# Mutational analysis of a minibinder against a phage anti-restriction nuclease

A tyrosine on a surface loop, with arginine, histidine and lysine among its near neighbours, marks the site studied here on an anti-restriction nuclease from Caudoviricetes. The binder was a helical miniprotein of 64 residues. All structures were computed, so every effect on binding is a prediction rather than a measurement.

Target sequence: MFKDYPAQPGVSLDTIPAICLKTWDNIRVQRKIVCAANVFRLIDDEKIVIPASRHYSKIMGGLAKMLKEKGIIQTNIVAGDNQGFIDQFDDYHTREDAFIIAQHSGQPFDAERNGHNRELFSEGLY

Starting binder: MYRSREEVLRAAERAMRAAAASGGEAEVERVFDRFQAYAERHFPHDARLLEQLRMIRFRVLQGE

Co-folded model of the target and the binder:
């Protein structure tokens, strides 16, 4: 028996994809996409996730440059699955998974502006 | 003036690199703002184009 916390009132969490749910113990909470995020590799090859309004926002660019120049990250270039999104739990999702999450959460999502039928772009959110 | 996303991107990169050489970061941002406004007006459903414009600014400001 689960305690369910949908993103929209009256939505059954049994009817949406598992990727849309964060589950622990007997609790299920529906995810919402918060913002873009890039994954960088530190010098020791561990990963860090840095969120921003967009993958190439002015703030992201300035921070990535500084971290690279200080020798903290291996490269300030990100591609593929390292360009994604975070949810309200700071969990990282690829563009494809975030696309599914955003479609089910009831949050504002502009499919036309997003322009891609399988991958989320920040333009789809704002 | 620009007929395709490819023409926009080529023009934007050329203009931003010229701006970096002559006017520094502030001029690059002014040029970027013009291309972003153009892309929003004429290609509002091309999220990839908008992202690529930001990527060009990123690369130019990194010195690449």
């Amino acid at each position: 028996m689960f305690k369910d916390y949908p993103a929209q009132p009256g939505v059954s969490l049994d009817t949406i994809p598992a990727i849309c749910l964060k589950t622990w113990d007997n609790i299920r909470v529906q995810r919402k996409i918060v913002c873009a995020a890039n994954v960088f590799r530190l010098i020791d090859d561990e990963k860090i996730v840095i969120p921003a309004s967009r993958h190439y926002s002015k703030i992201m660019g300035g921070l990535a440059k500084m971290l690279k120049e200080k020798g903290i990250i291996q490269t300030n270039i990100v591609a593929g699955d390292n360009q994604g999104f975070i949810d309200q739990f700071d969990d990282y999702h690829t563009r494809e998974d975030a696309f599914i999450i955003a479609q089910h959460s009831g949050q504002p999502f502009d499919a036309e502006r997003n322009g891609h039928n399988r991958e989320l772009f920040s333009e789809g959110l704002y | 003036m620009y007929r395709s996303r490819e023409e926009v991107l080529r023009a934007a990169e050329r203009a931003m690199r010229a701006a970096a050489a002559s006017g520094g970061e502030a001029e690059v941002e002014r040029v970027f703002d013009r291309f972003q406004a153009y892309a929003e007006r004429h290609f509002p459903h091309d999220a990839r184009l908008l992202e690529q414009l930001r990527m060009i600014r990123f690369r130019v400001l990194q010195g690449e």

In the starting model, the binder's third helix lay across that tyrosine, target Y56, reaching from target F121 and E123 at one end to K65 and N76 at the other. Each variant was made from, and compared with, the best design so far, called the parent.

## 1. A47→W

Binder A47, early in helix 3, rested against target N114, F121 and E123. With tryptophan there, the design ranked far lower. The variant could not be placed reliably on the target, probably because the indole was too large for the space.

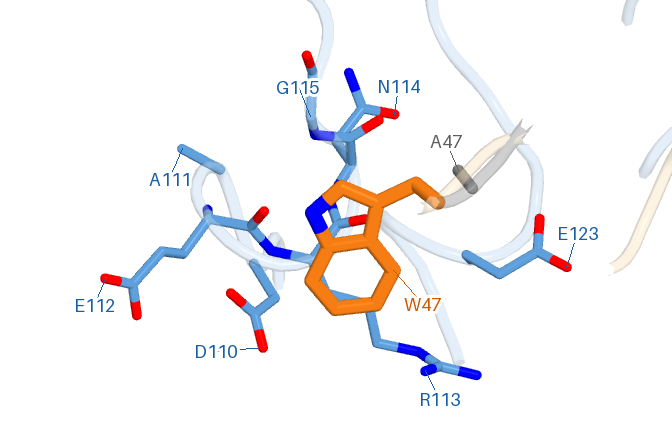
A47→W overlaid on the parent's pose near target R113, N114 and E123, with the old side chain gray, the new one orange and target residues blue. Each close-up shows one of several predicted models, with close polar atoms joined by dashes; the discussion ignores those that don't recur across predictions.

## 2. M55→Y

Binder M55, midway along helix 3, touched target Y56. Tyrosine left the predicted affinity about the same, and the parent was kept. The new ring also met target Y56, apparently to no advantage, while binder E51 lost that contact and binder Q62 lost its hydrogen bond to the target G61 backbone.

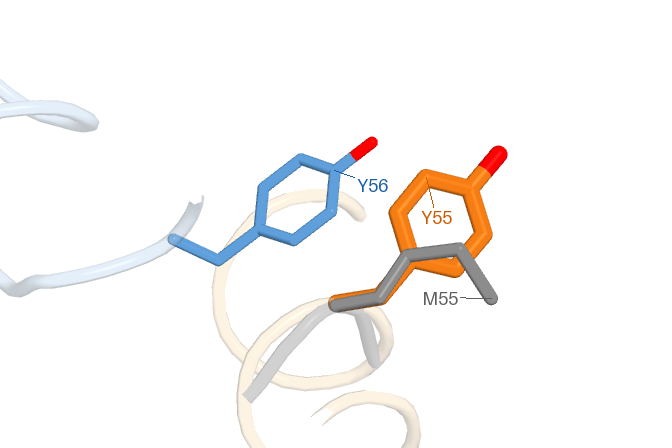
M55→Y beside target Y56.

## 3. R54→S

Binder R54, in helix 3, formed a salt bridge with target E123 and lay against Y56 and the target's own R54, despite the like charge. Serine made the modelled interaction much weaker, and no dependable binding mode emerged. Such a short, neutral side chain presumably supplied neither the ion pair nor the packing.

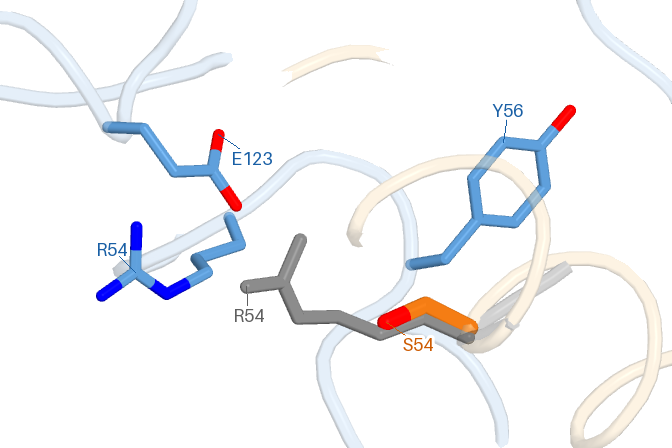
R54→S superimposed on the parent's pose, with target R54, Y56 and E123.

## 4. E40→R + A47→S

Binder E40, in helix 2, paired with target R113, while binder A47 touched target N114, F121 and E123. The variant ranked lower. Binder R40 found no stable partner, and S47 touched target E123 and hydrogen-bonded to the R113 backbone, while binder P44 lost its bond to that arginine. Charge reversal or added polarity at position 47 may have been responsible, but their effects could not be separated.

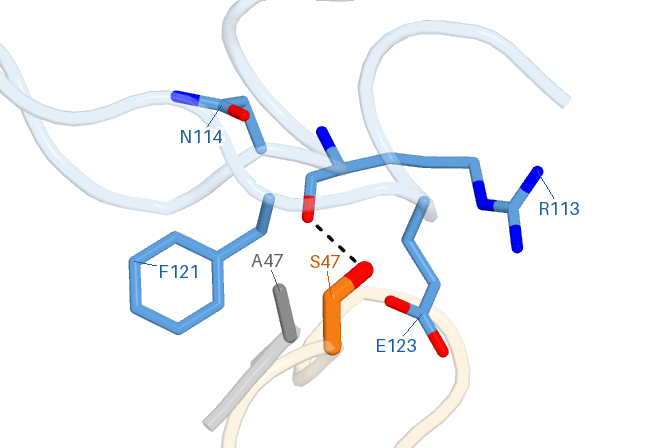
A47→S with target R113, N114, F121 and E123.

## 5. E29→Q + Q62→Y

Binder E29, in helix 2, lay against target K58. Binder Q62, at the end of helix 3, touched target K65 and hydrogen-bonded to N76 and the G61 backbone. The ranking hardly moved, and neither mutation was retained.

Binder Q29 only grazed target K58, while binder Y62 covered target G61, G62 and K65 and made a backbone hydrogen bond to N76. A new bond from binder E64 to target T75 accompanied the loss of one from binder L61 to target K65, so gains and losses may have cancelled.

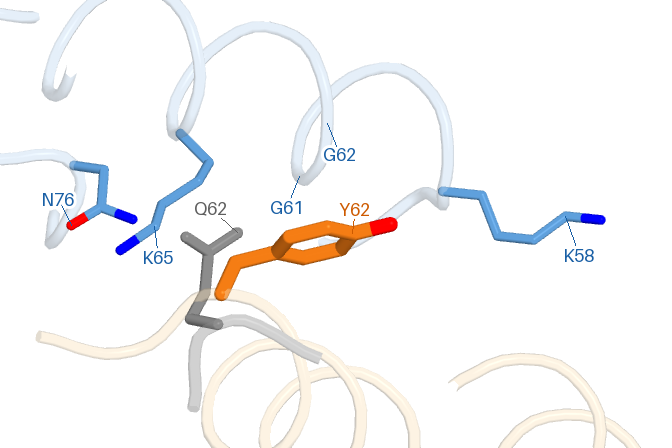
Q62→Y with target G61, G62, K65 and N76.

## 6. R54→S + L61→A

Binder R54 bridged to target E123 and touched target R54 and Y56, while binder L61, late in helix 3, made a backbone hydrogen bond to target K65. Predicted affinity decreased sharply, and the binder's placement became uncertain. R54→S had done this alone, so little could be learned about L61→A.

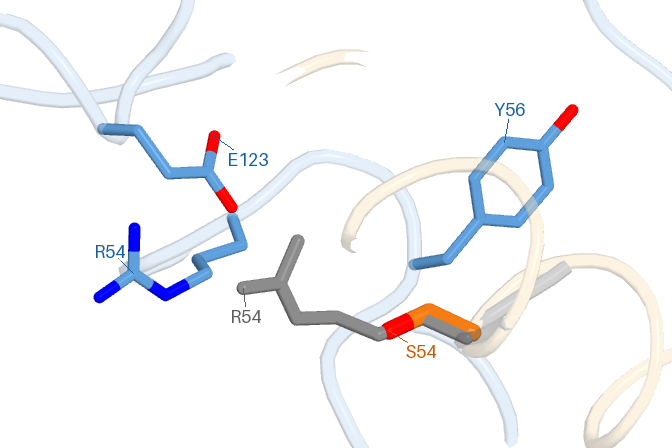
R54→S in the double variant, laid over the parent's pose beside target R54, Y56 and E123.

## 7. M55→F

Phenylalanine replaced the binder methionine adjoining target Y56. The variant ranked level with the parent and was set aside. Binder F55 kept the contact with target Y56 while binder E51 lost it, suggesting again that an aromatic ring offered no net gain.

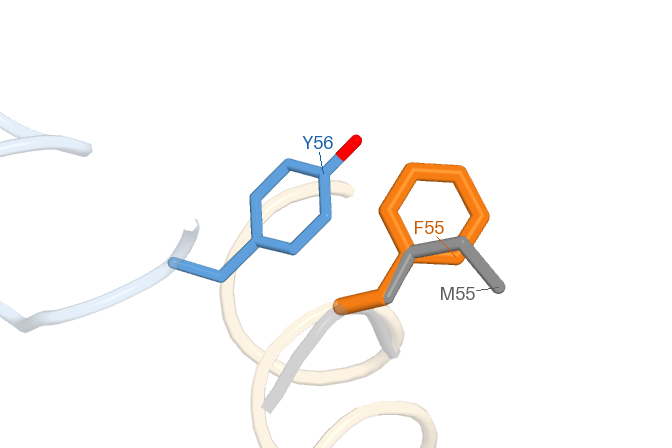
M55→F next to target Y56.

## 8. M55→Q

Glutamine, polar but similar in length, took the place of binder M55 against target Y56. The modelled interaction was essentially unchanged, and methionine stayed. Glutamine made the same contact, so this position seemed fairly indifferent to side-chain chemistry.

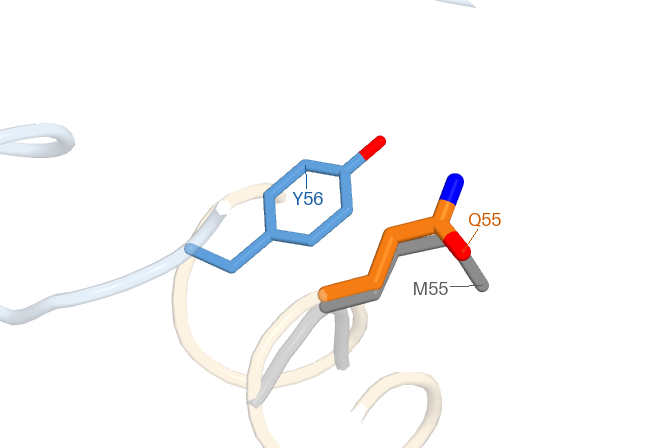
M55→Q alongside target Y56.

## 9. E27→A + Q62→N

Binder E27, in helix 2, had no persistent target contact, whereas Q62 engaged target G61, K65 and N76. Predicted affinity increased, and this variant became the parent.

Binder N62 kept only the hydrogen bond to target N76. Elsewhere, binder R48 gained a salt bridge to target E119, binder R54 a hydrogen bond to the target H55 backbone, and binder F58 a contact with target I77, although binder E51 left target Y56. The shorter amide may have let helix 3 settle more favorably, but removing the charge at position 27 could also have contributed.

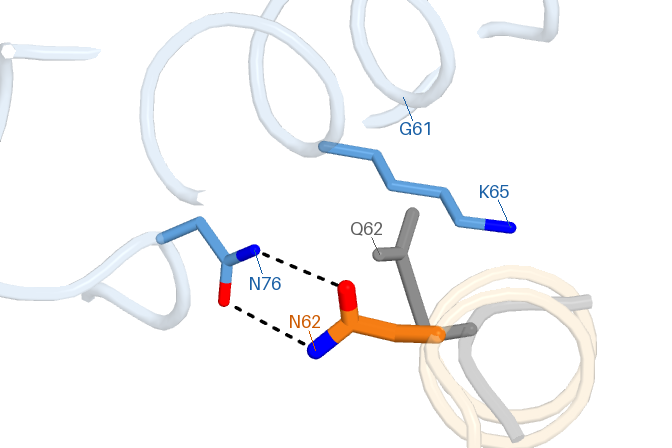
Q62→N with target G61, K65 and N76.

## 10. F58→Y

Binder F58, in helix 3, sat among target Y56, G61, A64, N76 and I77. Adding a hydroxyl weakened the modelled interaction. The tyrosine still touched target Y56 and G61 and bonded to the N76 backbone, but no longer met A64 or I77. Binder R48 lost its salt bridge, and binder R54 and N62 their hydrogen bonds, despite new packing by E51 and N62. Satisfying the hydroxyl probably drew the ring from its largely nonpolar seat.

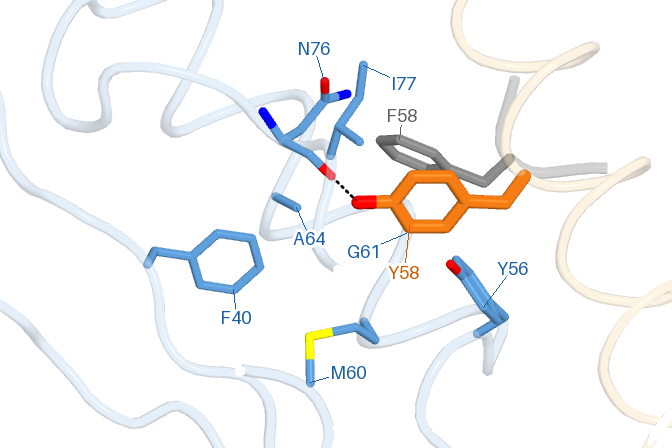
F58→Y among target Y56, G61, A64, N76 and I77.

## 11. R54→W + N62→Y

Binder R54 contacted target R54, H55, Y56 and E123, and binder N62 bonded to target N76. This pair of aromatic substitutions ranked far lower. Binder W54 lay along target R54, Y56, S57 and K58 without arginine's polar bonds, while binder Y62 met target G61, G62 and K65, with a backbone bond to N76. Binder R57 also lost its bond to the target Y56 backbone. Removal of the arginine was the likelier cause, since Y62 had been tolerated in variant 5.

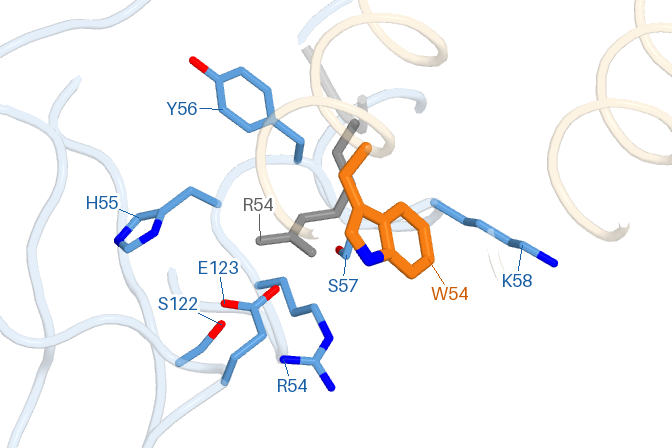
R54→W with target R54, Y56, S57, K58 and E123.

## 12. F58→M + N62→Q

Binder F58 occupied the patch around target Y56, A64 and I77, next to the bond from binder N62 to target N76. A large decrease in predicted affinity followed, with no trustworthy model of the complex. Flexible methionine may have filled the patch poorly, though restoring glutamine could have added to the loss.

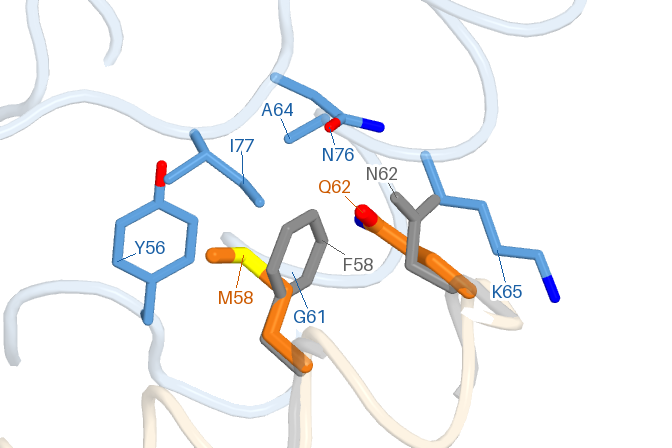
F58→M + N62→Q placed on the parent's pose, near target Y56, A64, N76 and I77.

## 13. E40→W

Binder E40 formed a salt bridge from helix 2 to target R113. The tryptophan variant ranked far below the parent. Its ring touched target R113 without pairing with the charge, and the bridge from binder R48 to target E119 also disappeared. The added bulk may have disturbed this end of the interface.

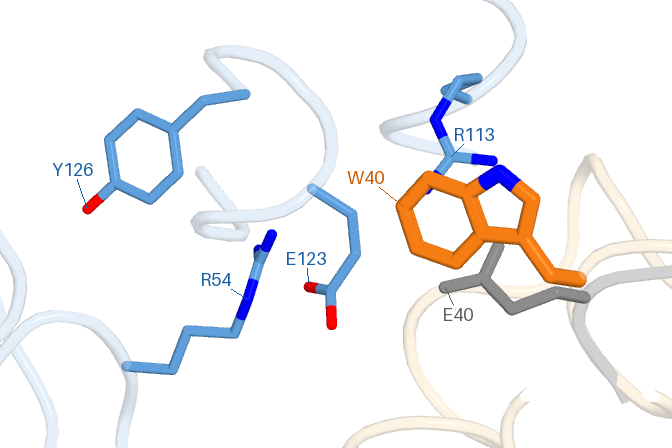
E40→W with target R54, R113, E123 and Y126.

## 14. A47→P

In the current parent, binder A47 touched target F121 and E123. With proline the modelled interaction got stronger, and the mutation was carried forward.

Binder P47 kept those contacts and added target R113, N114 and G115. Proline often suits the first turn of a helix, and its compact ring plausibly filled a space too small for tryptophan. The gain came even though binder E40 lost its salt bridge and binder E51 approached the like charge of target E123.

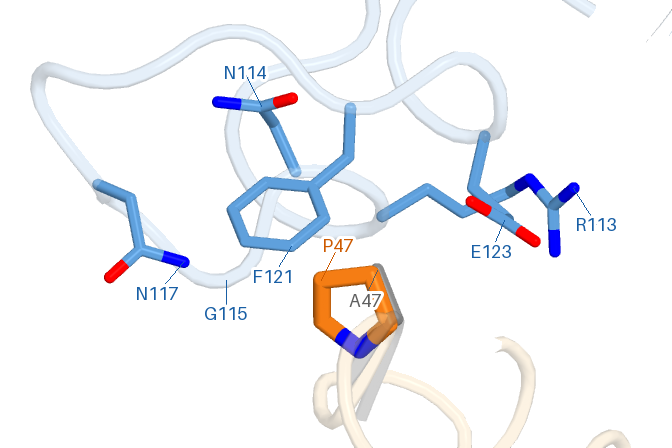
A47→P with target R113, N114, G115, F121 and E123.

## 15. R48→Y + E51→T

Binder R48 and E51, in helix 3, formed salt bridges with target E119 and R95, respectively, and both touched F121. Predicted affinity fell steeply. Binder Y48 made no lasting contact, T51 met only target Y56, and binder R54 and N62 lost their hydrogen bonds. Lost charge pairing was a likely cause, although neither mutation was tested alone.

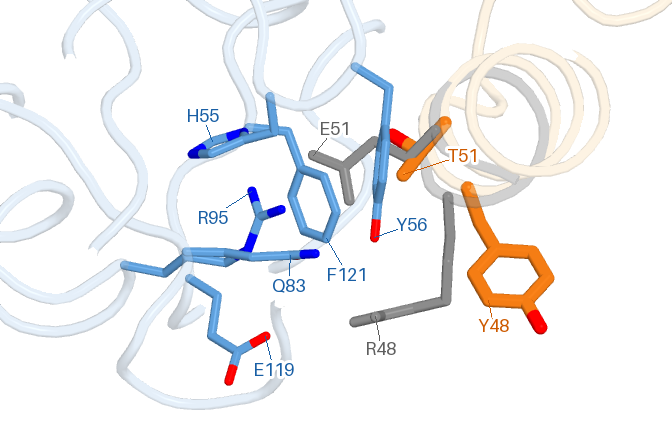
R48→Y + E51→T with target Y56, R95, E119 and F121.

## 16. L50→F + R54→H

Binder L50, in helix 3, leaned on target E123, which binder R54 engaged along with target R54, H55 and Y56. The modelled interaction became far weaker. Binder F50 still touched target E123, and binder H54 touched target R54 and Y56, but arginine's salt bridge and backbone bond were gone. Binder P47 also parted from target E123, while binder E40 regained its bridge. Histidine, shorter and mostly neutral, probably could not stand in for arginine.

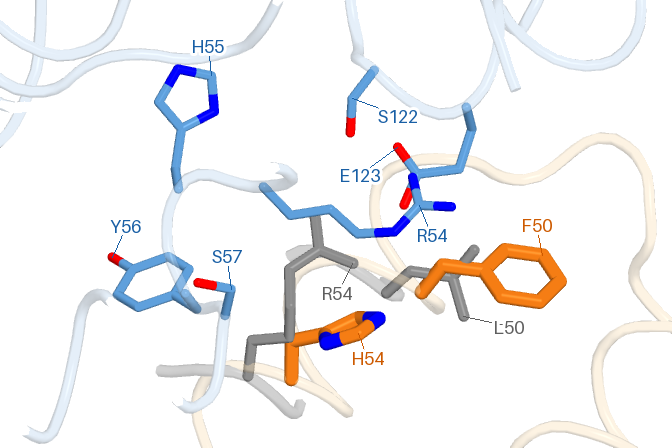
L50→F + R54→H with target R54, H55, Y56 and E123.

## 17. E64→Q

The binder's terminal E64 only brushed target N76 and I77. Glutamine ranked about equally, so the parent stood. It made the same glancing contacts, and binder E51 gained a hydrogen bond to target H55. Side-chain charge appeared to matter little at this edge.

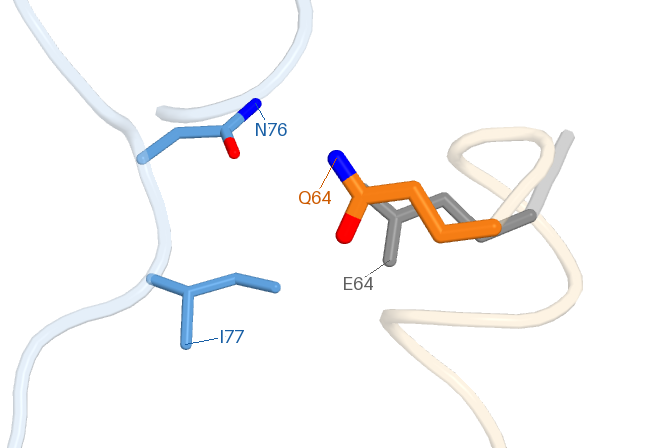
E64→Q near target N76 and I77.

## 18. R54→H

Histidine alone replaced binder R54, the partner of target R54, H55, Y56 and E123. The design ranked far lower and had no well-defined position on the target. L50→F was therefore not needed for a loss like that of variant 16. Together with the serine and tryptophan variants, this suggested a need for arginine's combination of reach and charge.

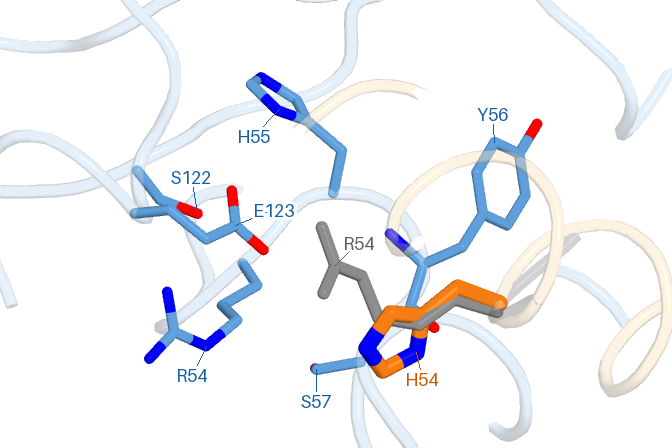
R54→H overlaid on the parent's pose, with target R54, H55, Y56 and E123.

## The final design and the target's preferences

The best design was variant 14, which carried E27→A + A47→P + Q62→N. It ranked far higher than the start, and its interface was predicted with confidence.

Final binder: MYRSREEVLRAAERAMRAAAASGGEAAVERVFDRFQAYAERHFPHDPRLLEQLRMIRFRVLNGE

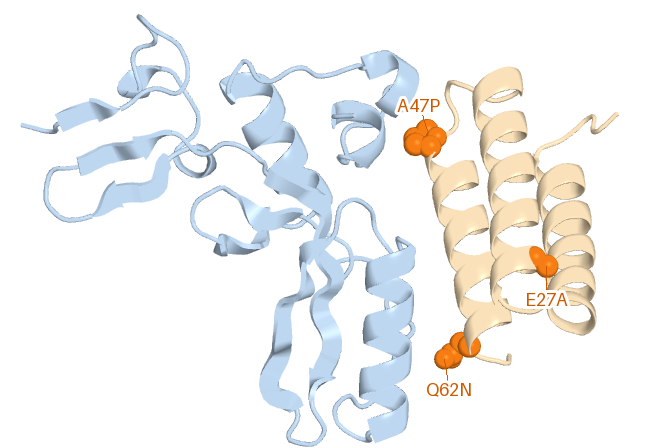
The final complex, with the target pale blue, the binder pale orange and side chains that differ from the start as orange spheres.

The predictions favored an interface carried by helix 3. At its centre were arginine at binder position 54, reaching target E123 and the H55 backbone, and phenylalanine at binder position 58, seated among target Y56, G61, A64 and I77. At one end, they favored proline at binder position 47 and the charged pair R48 and E51, facing target E119 and R95. At the other, they favored asparagine at binder position 62, bonded to target N76, although its gain was seen only together with E27→A. Binder R57 and L61 added hydrogen bonds whose importance was not isolated.

Binder positions 55 and 64 tolerated the substitutions tried without benefit. The predictions argued against replacing binder R54, placing tryptophan at position 40 or 47, adding a hydroxyl to F58, or removing the charges at 48 and 51 together.